A nanobody against a HEPN domain-containing protein

The starting design was a nanobody of 119 residues, modelled against a largely helical surface of a HEPN domain-containing protein. All structures and outcomes here were computed rather than measured, with changes in binding reflecting how a prediction rated each variant's interface.

Target sequence: MKKNREEALRWLDQAEYDLESAKRNYENEIYAYACFMCEQSAQKTLKAYLYFKGERYIWEHSIQKLVEKCKNYDEEITKFLTTGAILDKYYLTTRYPDAIAPPAVPYQSFTRKEAEEAIHLTSELFLFVKNKIIV

Starting nanobody: EVQLVESGGGLVQPGGSLRLSCAASGFTISDYHMSWVRQAPGKGLEWVSYIWRDFNLPNYADSVKGRFTISRDNSKNTLYLQMNSLRAEDTASYYCARENFGRVGNIVWGQGTLVTVSS

Modelled complex:
Amino acid sequence: MKKNREEALRWLDQAEYDLESAKRNYENEIYAYACFMCEQSAQKTLKAYLYFKGERYIWEHSIQKLVEKCKNYDEEITKFLTTGAILDKYYLTTRYPDAIAPPAVPYQSFTRKEAEEAIHLTSELFLFVKNKIIV
Amino acid sequence: EVQLVESGGGLVQPGGSLRLSCAASGFTISDYHMSWVRQAPGKGLEWVSYIWRDFNLPNYADSVKGRFTISRDNSKNTLYLQMNSLRAEDTASYYCARENFGRVGNIVWGQGTLVTVSS
């Protein structure tokens, strides 16, 4: 219990840092990295939850699949399956030109509205998990 | 010395409004993530709102979305919670919290202010 909680809090702390980084990139109009940092934050947030529940060796990177693993402990988390689907697309499309149709490149293909949505969805997930771990 | 002092609680009828204030001293409020946390009688803690340091995109629990608004006035070093359309289930002690990156045990808490929503 104490070791699980301490590990979960480390991951939640890093998730919070990544989400702050997303917000800074958003303020600087660097929307692709804002979306990417949201994906990173959400991934770490869900891993924090799973470590809190005593899971080990979490190799999954898909936010949607991580939500499905968390569902085994808390059905309420399934409300974030759509969040997972949206954020999962940012893992590849923010870093690799071949994941975006030519002539577009990643930094040119993301809007302010997309970054705002990513931040909002990730912040909701973060607060949900925070309420489950810290209390 | 770091302190958070909440005020503005009281008795209000369902559908009413209250504005909570949290005066901070000993630190600059915009340097930290801040939150409002409530505890209903006989219940655990619930983070109802979270505002990121030096950032204008607050976050809300589903239970209060569309009814509560977190804000801050950096010139007064004060955090606010505007609570509208209050319901009986909003009855709780409301705490202002200075969040700590990575350690729950290092959250700085205010003393709380009681909000009672009753006919």

Residues are numbered sequentially along each chain, without an antibody numbering scheme. The nanobody's CDR2 lay across the target, with Trp52 against Glu16, Leu19, Lys23 and Phe126, Arg53 forming a salt bridge to Glu20, and Phe55 resting on Lys23, Tyr26 and Glu27. The binder's His33, Tyr50 and Phe101 also converged on Glu16, while Glu99 in CDR3 paired with the target's Lys130. From the framework, Trp47 covered the target's Leu127, Lys130 and Ile134, and Asp62 and Lys65 formed salt bridges to Lys79 and Glu124, respectively. Each step replaced binder residues in the incumbent, the best design up to that point, and was compared with it.

1. The replacement W52Y, in CDR2, ranked lower than the starting design. Tryptophan had spanned the target's Glu16, Leu19, Lys23 and Phe126, whereas the tyrosine variant could not be placed with confidence. A smaller, more polar ring may have covered that surface less well.

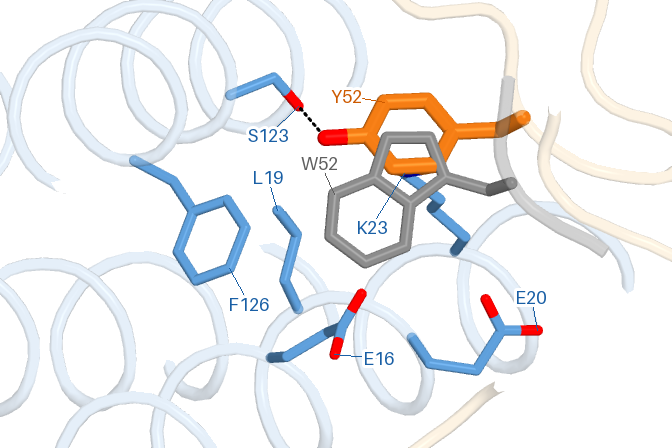
W52Y beside the target's Glu16, Leu19, Lys23 and Phe126, with the old side chain gray, the new one orange and target residues blue. The close-ups each come from a single predicted structure, whose polar contacts are dashed; the description keeps to bonds found in a majority of the models.

2. Combining W52Y with R53K was expected to hurt. The neighbouring Arg53 had paired with the target's Glu20, although it lay near the like charge of Arg24. Lysine kept the positive charge, but no reliable pose emerged, and its effect could not be separated from the loss of tryptophan.

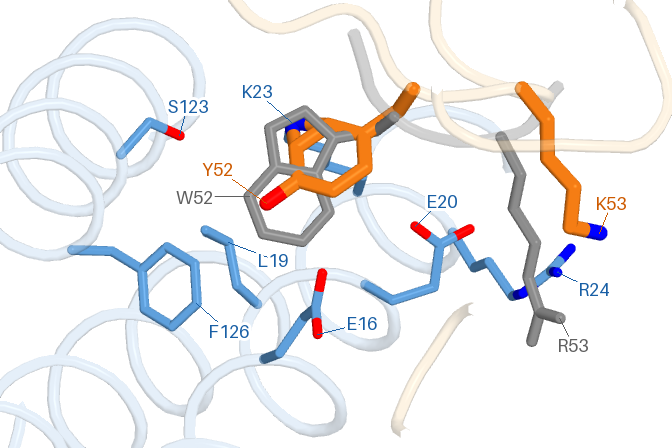
W52Y and R53K with the target's Glu16, Glu20, Lys23 and Arg24.

3. L57F, also in CDR2, ranked higher and became the incumbent. Leucine had only grazed the target's Ile119, while phenylalanine lay against Ile119, Lys23 and Tyr26, the last a contact that the binder's Phe55 gave up. The larger ring probably filled space beyond leucine's reach. The binder's His33 also gained a hydrogen bond to Glu16.

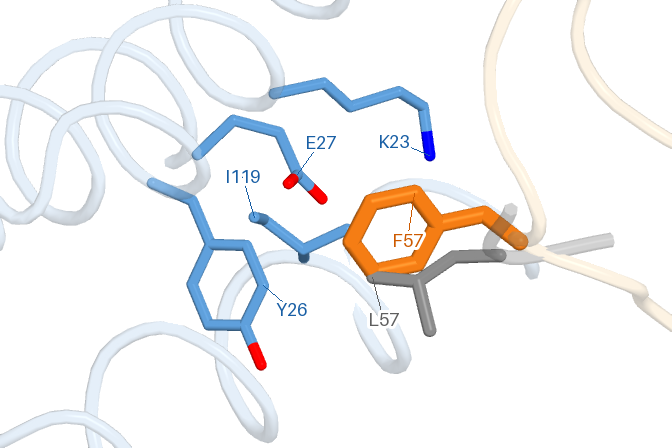
L57F among the target's Lys23, Tyr26 and Ile119.

4. With G102A in CDR3, the design ranked far lower. Glycine had made a backbone hydrogen bond to the target's Glu16; alanine lacked it and merely brushed Asp13. His33 lost its bond to Glu16 as well. Glycine permits backbone angles unfavorable to other residues, and the loop may have needed that freedom to approach the helix.

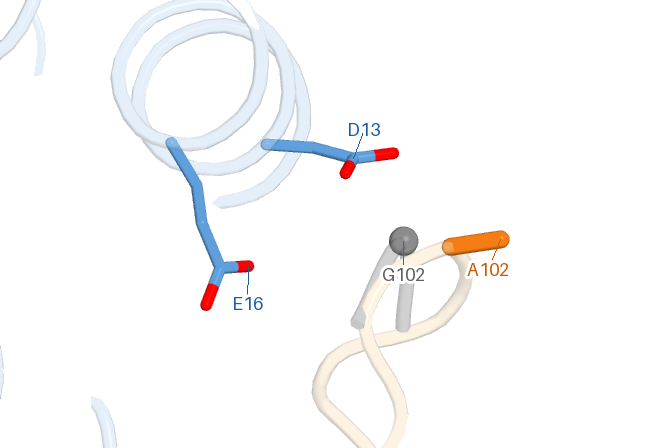
G102A near the target's Asp13 and Glu16.

5. The adjacent replacement F101L was expected to hurt. Phenylalanine had rested across the target's Glu16, Tyr17 and Glu20, but leucine kept only a faint contact with Glu16. Being hydrophobic was apparently insufficient without the reach and flat face of the ring.

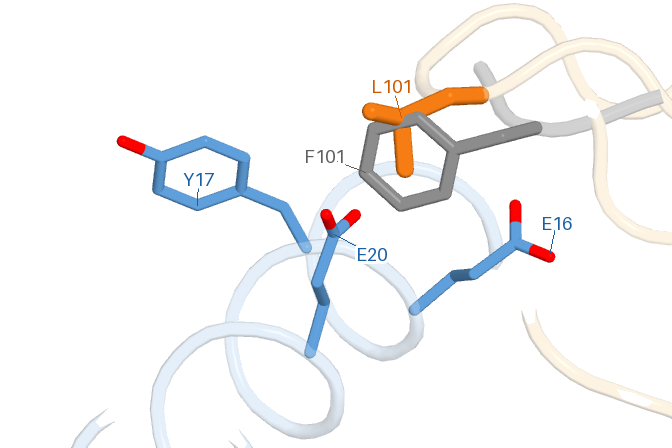
F101L beside the target's Glu16, Tyr17 and Glu20.

6. W52S ranked far below the incumbent. Serine preserved the hydrogen bond that tryptophan now made to the target's Glu20, but none of its packing. The Arg53 salt bridge and the Gly102 backbone bond also disappeared, suggesting that the large indole ring helped to seat both loops.

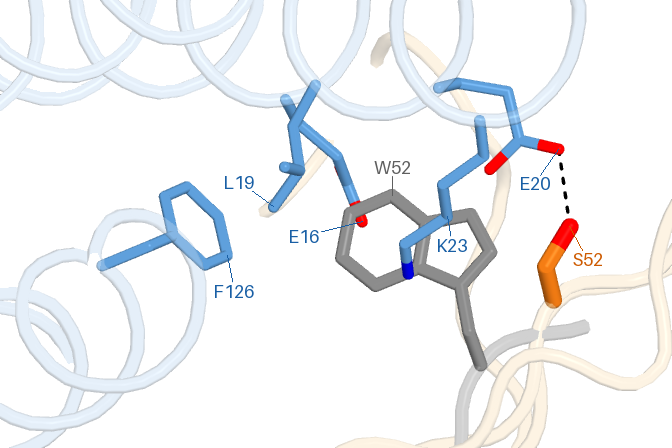
W52S with the target's Glu16, Leu19, Glu20, Lys23 and Phe126.

7. Together, N100E and V104I in CDR3 were expected to help greatly, and both were carried forward. Position 100 scarcely met the target's Glu16 with either side chain. Isoleucine at 104 kept valine's contacts with Leu12, Glu16 and Lys130 and reached Leu9 and Phe126, while giving up Ile134 and Asp13, including a backbone hydrogen bond. A fuller fit to this hydrophobic patch was plausible, but neither replacement was tested alone.

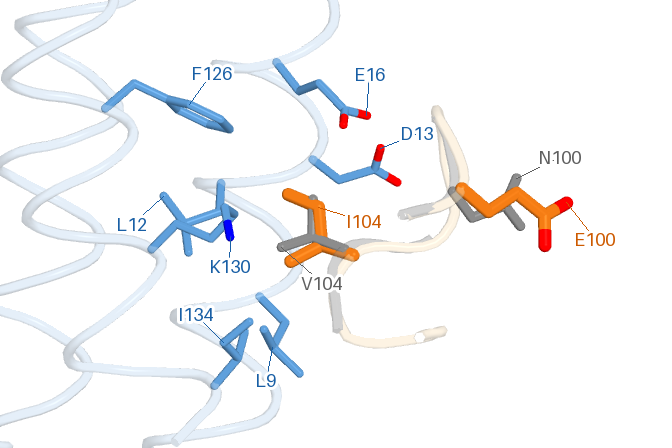
V104I and N100E with the target's Leu9, Leu12, Glu16, Phe126 and Lys130.

8. E99W with E100N, which restored the original asparagine, ranked far lower. The binder's Glu99 had formed a salt bridge to the target's Lys130, which tryptophan could not reproduce. The variant had no dependable pose, however, and either replacement could have contributed.

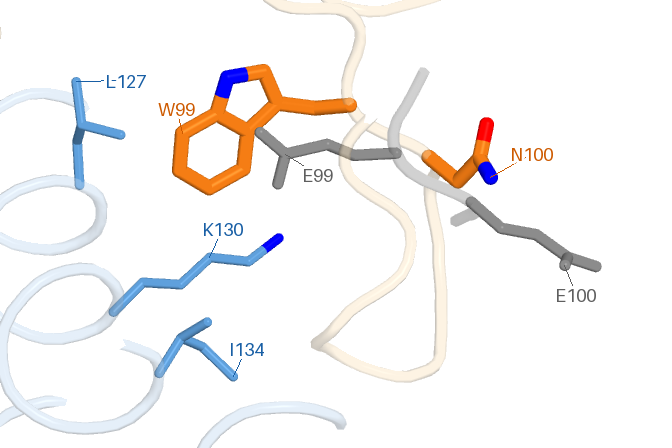
E99W and E100N near the target's Leu127, Lys130 and Ile134.

9. The CDR2 pair Y50H and F55L ranked higher, giving a new incumbent. Histidine lay against the target's Leu127, as tyrosine had, and leucine retained Lys23 and Arg24 while releasing Glu27. Elsewhere, the binder's Asn59 gained a hydrogen bond to Glu124, and Ile104 made a backbone bond to Asp13 but left Phe126. The smaller side chains may have let the binder settle differently, although this step did not separate their effects.

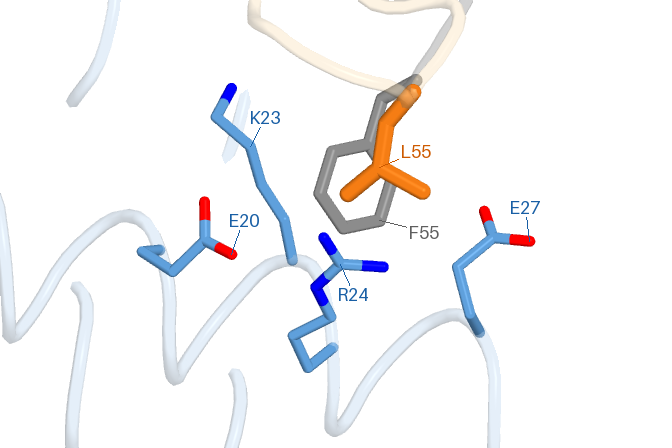
F55L beside the target's Lys23, Arg24 and Glu27.

10. N59D, at the end of CDR2, was expected to hurt badly. Asparagine had bonded to the target's Glu124 and touched Leu127; aspartate instead engaged Ser123 and formed a salt bridge with Lys23. Meanwhile, the hydrogen bonds from His33 to Glu16 and from Trp52 to Glu20 were lost. Aspartate lacks the amide donor and would repel Glu124, which may have shifted the interface at a cost the new bridge could not repay.

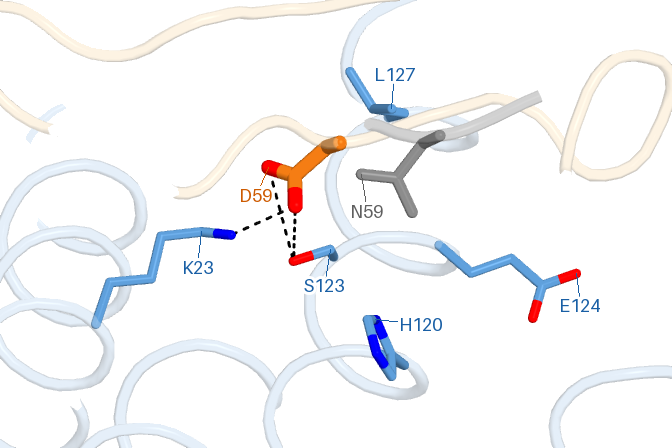
N59D among the target's Lys23, Ser123, Glu124 and Leu127.

11. When W52L and G102R were introduced together, the design ranked far lower. Leucine reached the target's Glu20 and Lys23, but lost Glu16, Leu19, Phe126 and the hydrogen bond. Arginine lacked glycine's backbone bond and only skimmed Asp13 and Tyr17, forming no salt bridge despite the acidic surroundings. Both positions had already proved sensitive, so the loss could not be assigned to one.

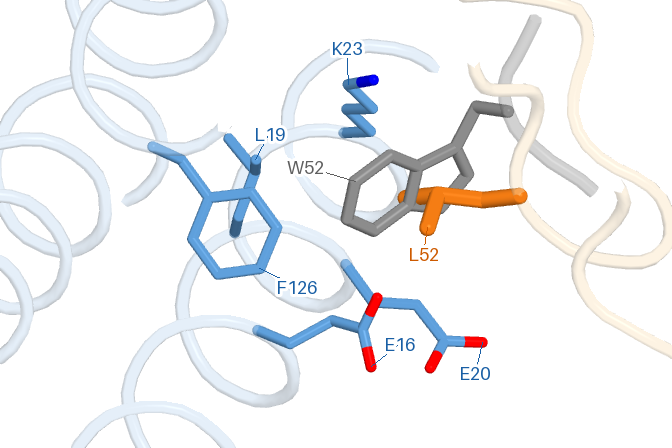
W52L with the target's Glu16, Leu19, Glu20, Lys23 and Phe126.

12. F57Y left the ranking about the same, and phenylalanine was retained. Tyrosine kept the target's Lys23 and Ile119 and exchanged Tyr26 for Glu27, to which it formed a hydrogen bond. Either ring seemed adequate, perhaps because the new bond merely offset the lost packing.

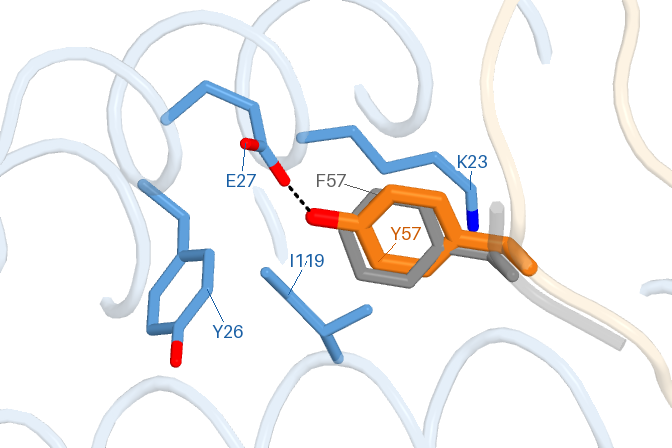
F57Y among the target's Lys23, Tyr26, Glu27 and Ile119.

13. Restoring the original residue with L55F was expected to hurt. Phenylalanine kept the target's Lys23 but traded Arg24 for Glu27, and the binder's Trp52 moved from Glu16 and Glu20 toward Ser123 and Leu127. This step isolated leucine as the better choice alongside His50, possibly because its smaller size left Trp52 undisturbed.

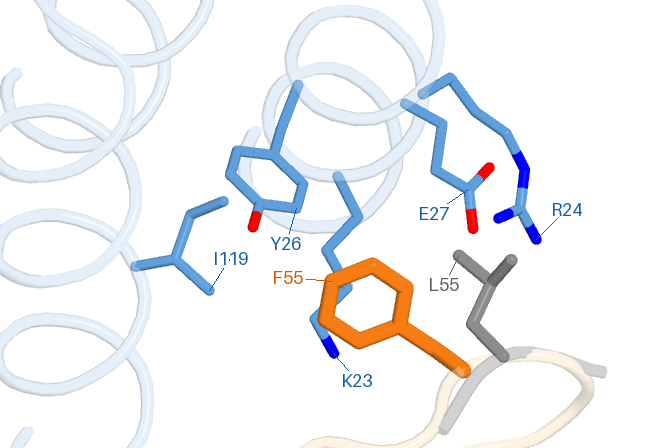
L55F beside the target's Lys23, Arg24 and Glu27.

14. The charge reversal E99R ranked lower. In place of a salt bridge, a positive side chain now stood near the target's Lys130, and a new hydrogen bond to the backbone of Val135 apparently did not compensate. Trp52 again left Glu16 and Glu20. Like step 8, this suggested that position 99 suited an acidic residue.

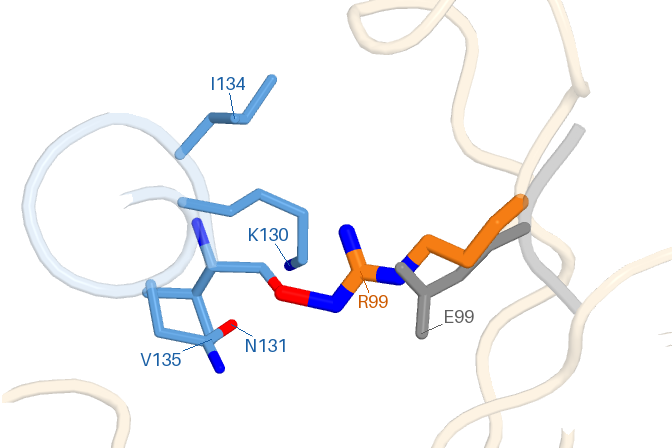
E99R near the target's Lys130 and Val135.

15. H50Q and L55W together were expected to hurt considerably. Glutamine lost histidine's contact with the target's Leu127 and hardly reached Lys130. Tryptophan left Arg24 and spread over Lys23, Tyr26, Glu27 and Ile119, while His33 and Trp52 lost their hydrogen bonds. Excess bulk at 55 would agree with step 13, but the glutamine may have shared the responsibility.

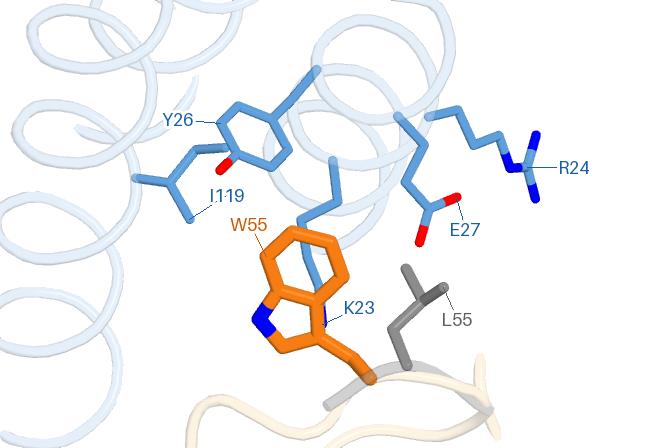
L55W with the target's Lys23, Arg24, Tyr26, Glu27 and Ile119.

16. The design carrying D54S and I104Q ranked far lower. In CDR2, serine exchanged aspartate's salt bridge to the target's Arg24 for a hydrogen bond to Glu20. In CDR3, glutamine kept most of isoleucine's contacts and bonded to Glu16, but brought a polar amide beside Leu9 and Leu12. Either the lost charge pair or the poorer hydrophobic match could have mattered, and Trp52 was also displaced.

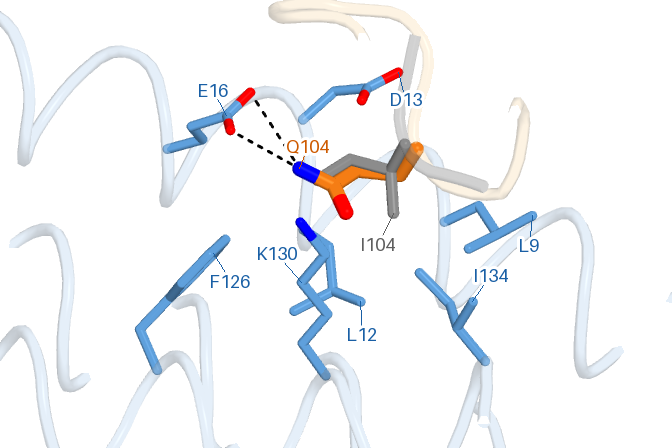
I104Q among the target's Leu9, Leu12, Asp13, Glu16 and Lys130.

17. E100S combined with G105A was expected to hurt substantially. Position 100 remained marginal to the target's Glu16. Glycine at 105 had only just touched Ile134, whereas alanine met Leu9, and the binder's Ile104 shifted from Leu9 to Phe126. Asn59 lost its bond to Glu124. These modest contact changes did not explain so large a fall.

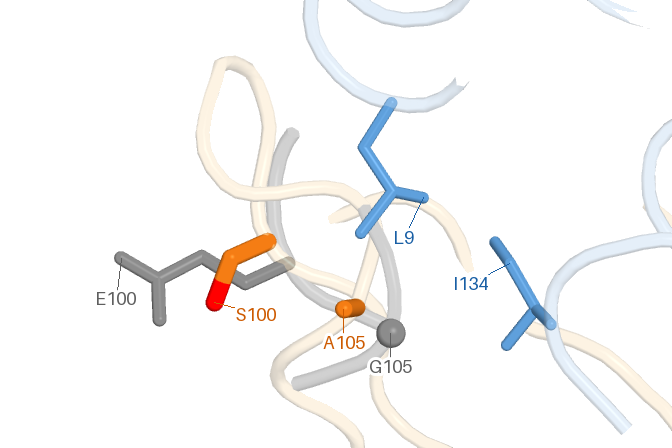
G105A and E100S near the target's Leu9 and Ile134.

18. G102A with R103L ranked far lower. Arg103 had made little contact beyond grazing the target's Asp13, and the variant yielded no trustworthy pose. Alanine at 102 had been very costly alone in step 4, so the result said little about leucine at 103.

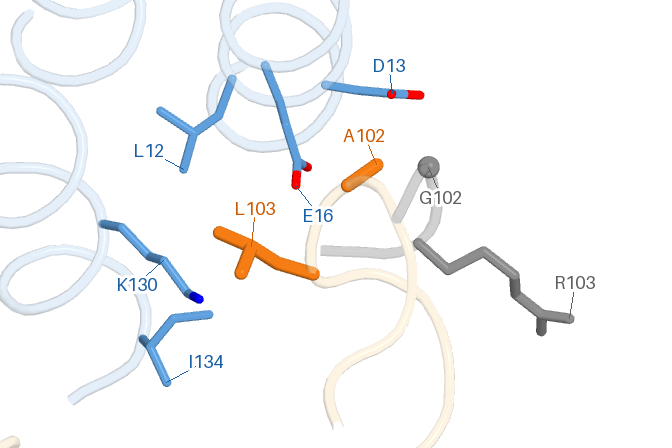
G102A and R103L near the target's Asp13 and Glu16.

The best design overall was the incumbent from step 9, carrying Y50H, F55L, L57F, N100E and V104I. It ranked far higher than the starting nanobody, and its interface was predicted with confidence.

Final nanobody: EVQLVESGGGLVQPGGSLRLSCAASGFTISDYHMSWVRQAPGKGLEWVSHIWRDLNFPNYADSVKGRFTISRDNSKNTLYLQMNSLRAEDTASYYCAREEFGRIGNIVWGQGTLVTVSS

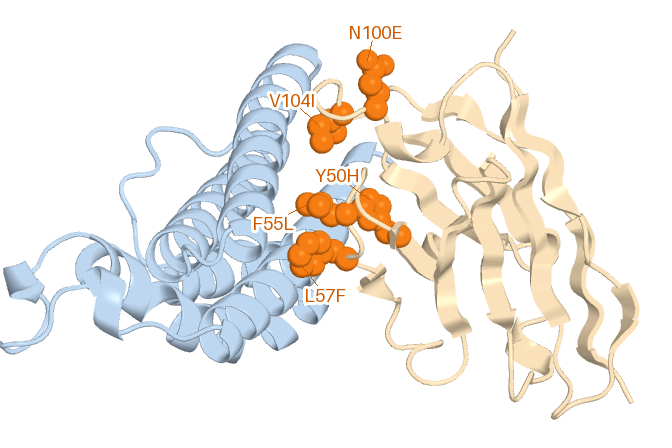
The final complex, with the target pale blue, the binder pale orange and side chains that differ from the start as orange spheres.

Against this target, the predictions favored aromatic cover for the helix running from Glu16 to Tyr26. The binder's position 52 needed tryptophan, bridging that helix to Phe126; position 101 preferred phenylalanine over Glu16, Tyr17 and Glu20; and position 57 accepted phenylalanine or tyrosine against Lys23 and Ile119. Position 55 did better with the smaller leucine. Among polar contacts, the predictions favored glycine at 102 with its backbone bonded to the target's Glu16, a neutral amide at 59 facing Glu124, and an acid at 99 opposite Lys130. Isoleucine at 104 against Leu9 and Leu12, histidine at 50 against Leu127, Glu100, and the salt bridges of Arg53 to Glu20 and Asp54 to Arg24 belonged to the best design, although none was tested in isolation.

The predictions disfavored smaller residues at 52 or 101, large rings at 55, a side chain at 102, and charges at 59 or 99 that matched the neighbouring target charge. New salt bridges or hydrogen bonds did not rescue variants that disturbed the contacts around the target's Glu16 and Glu20.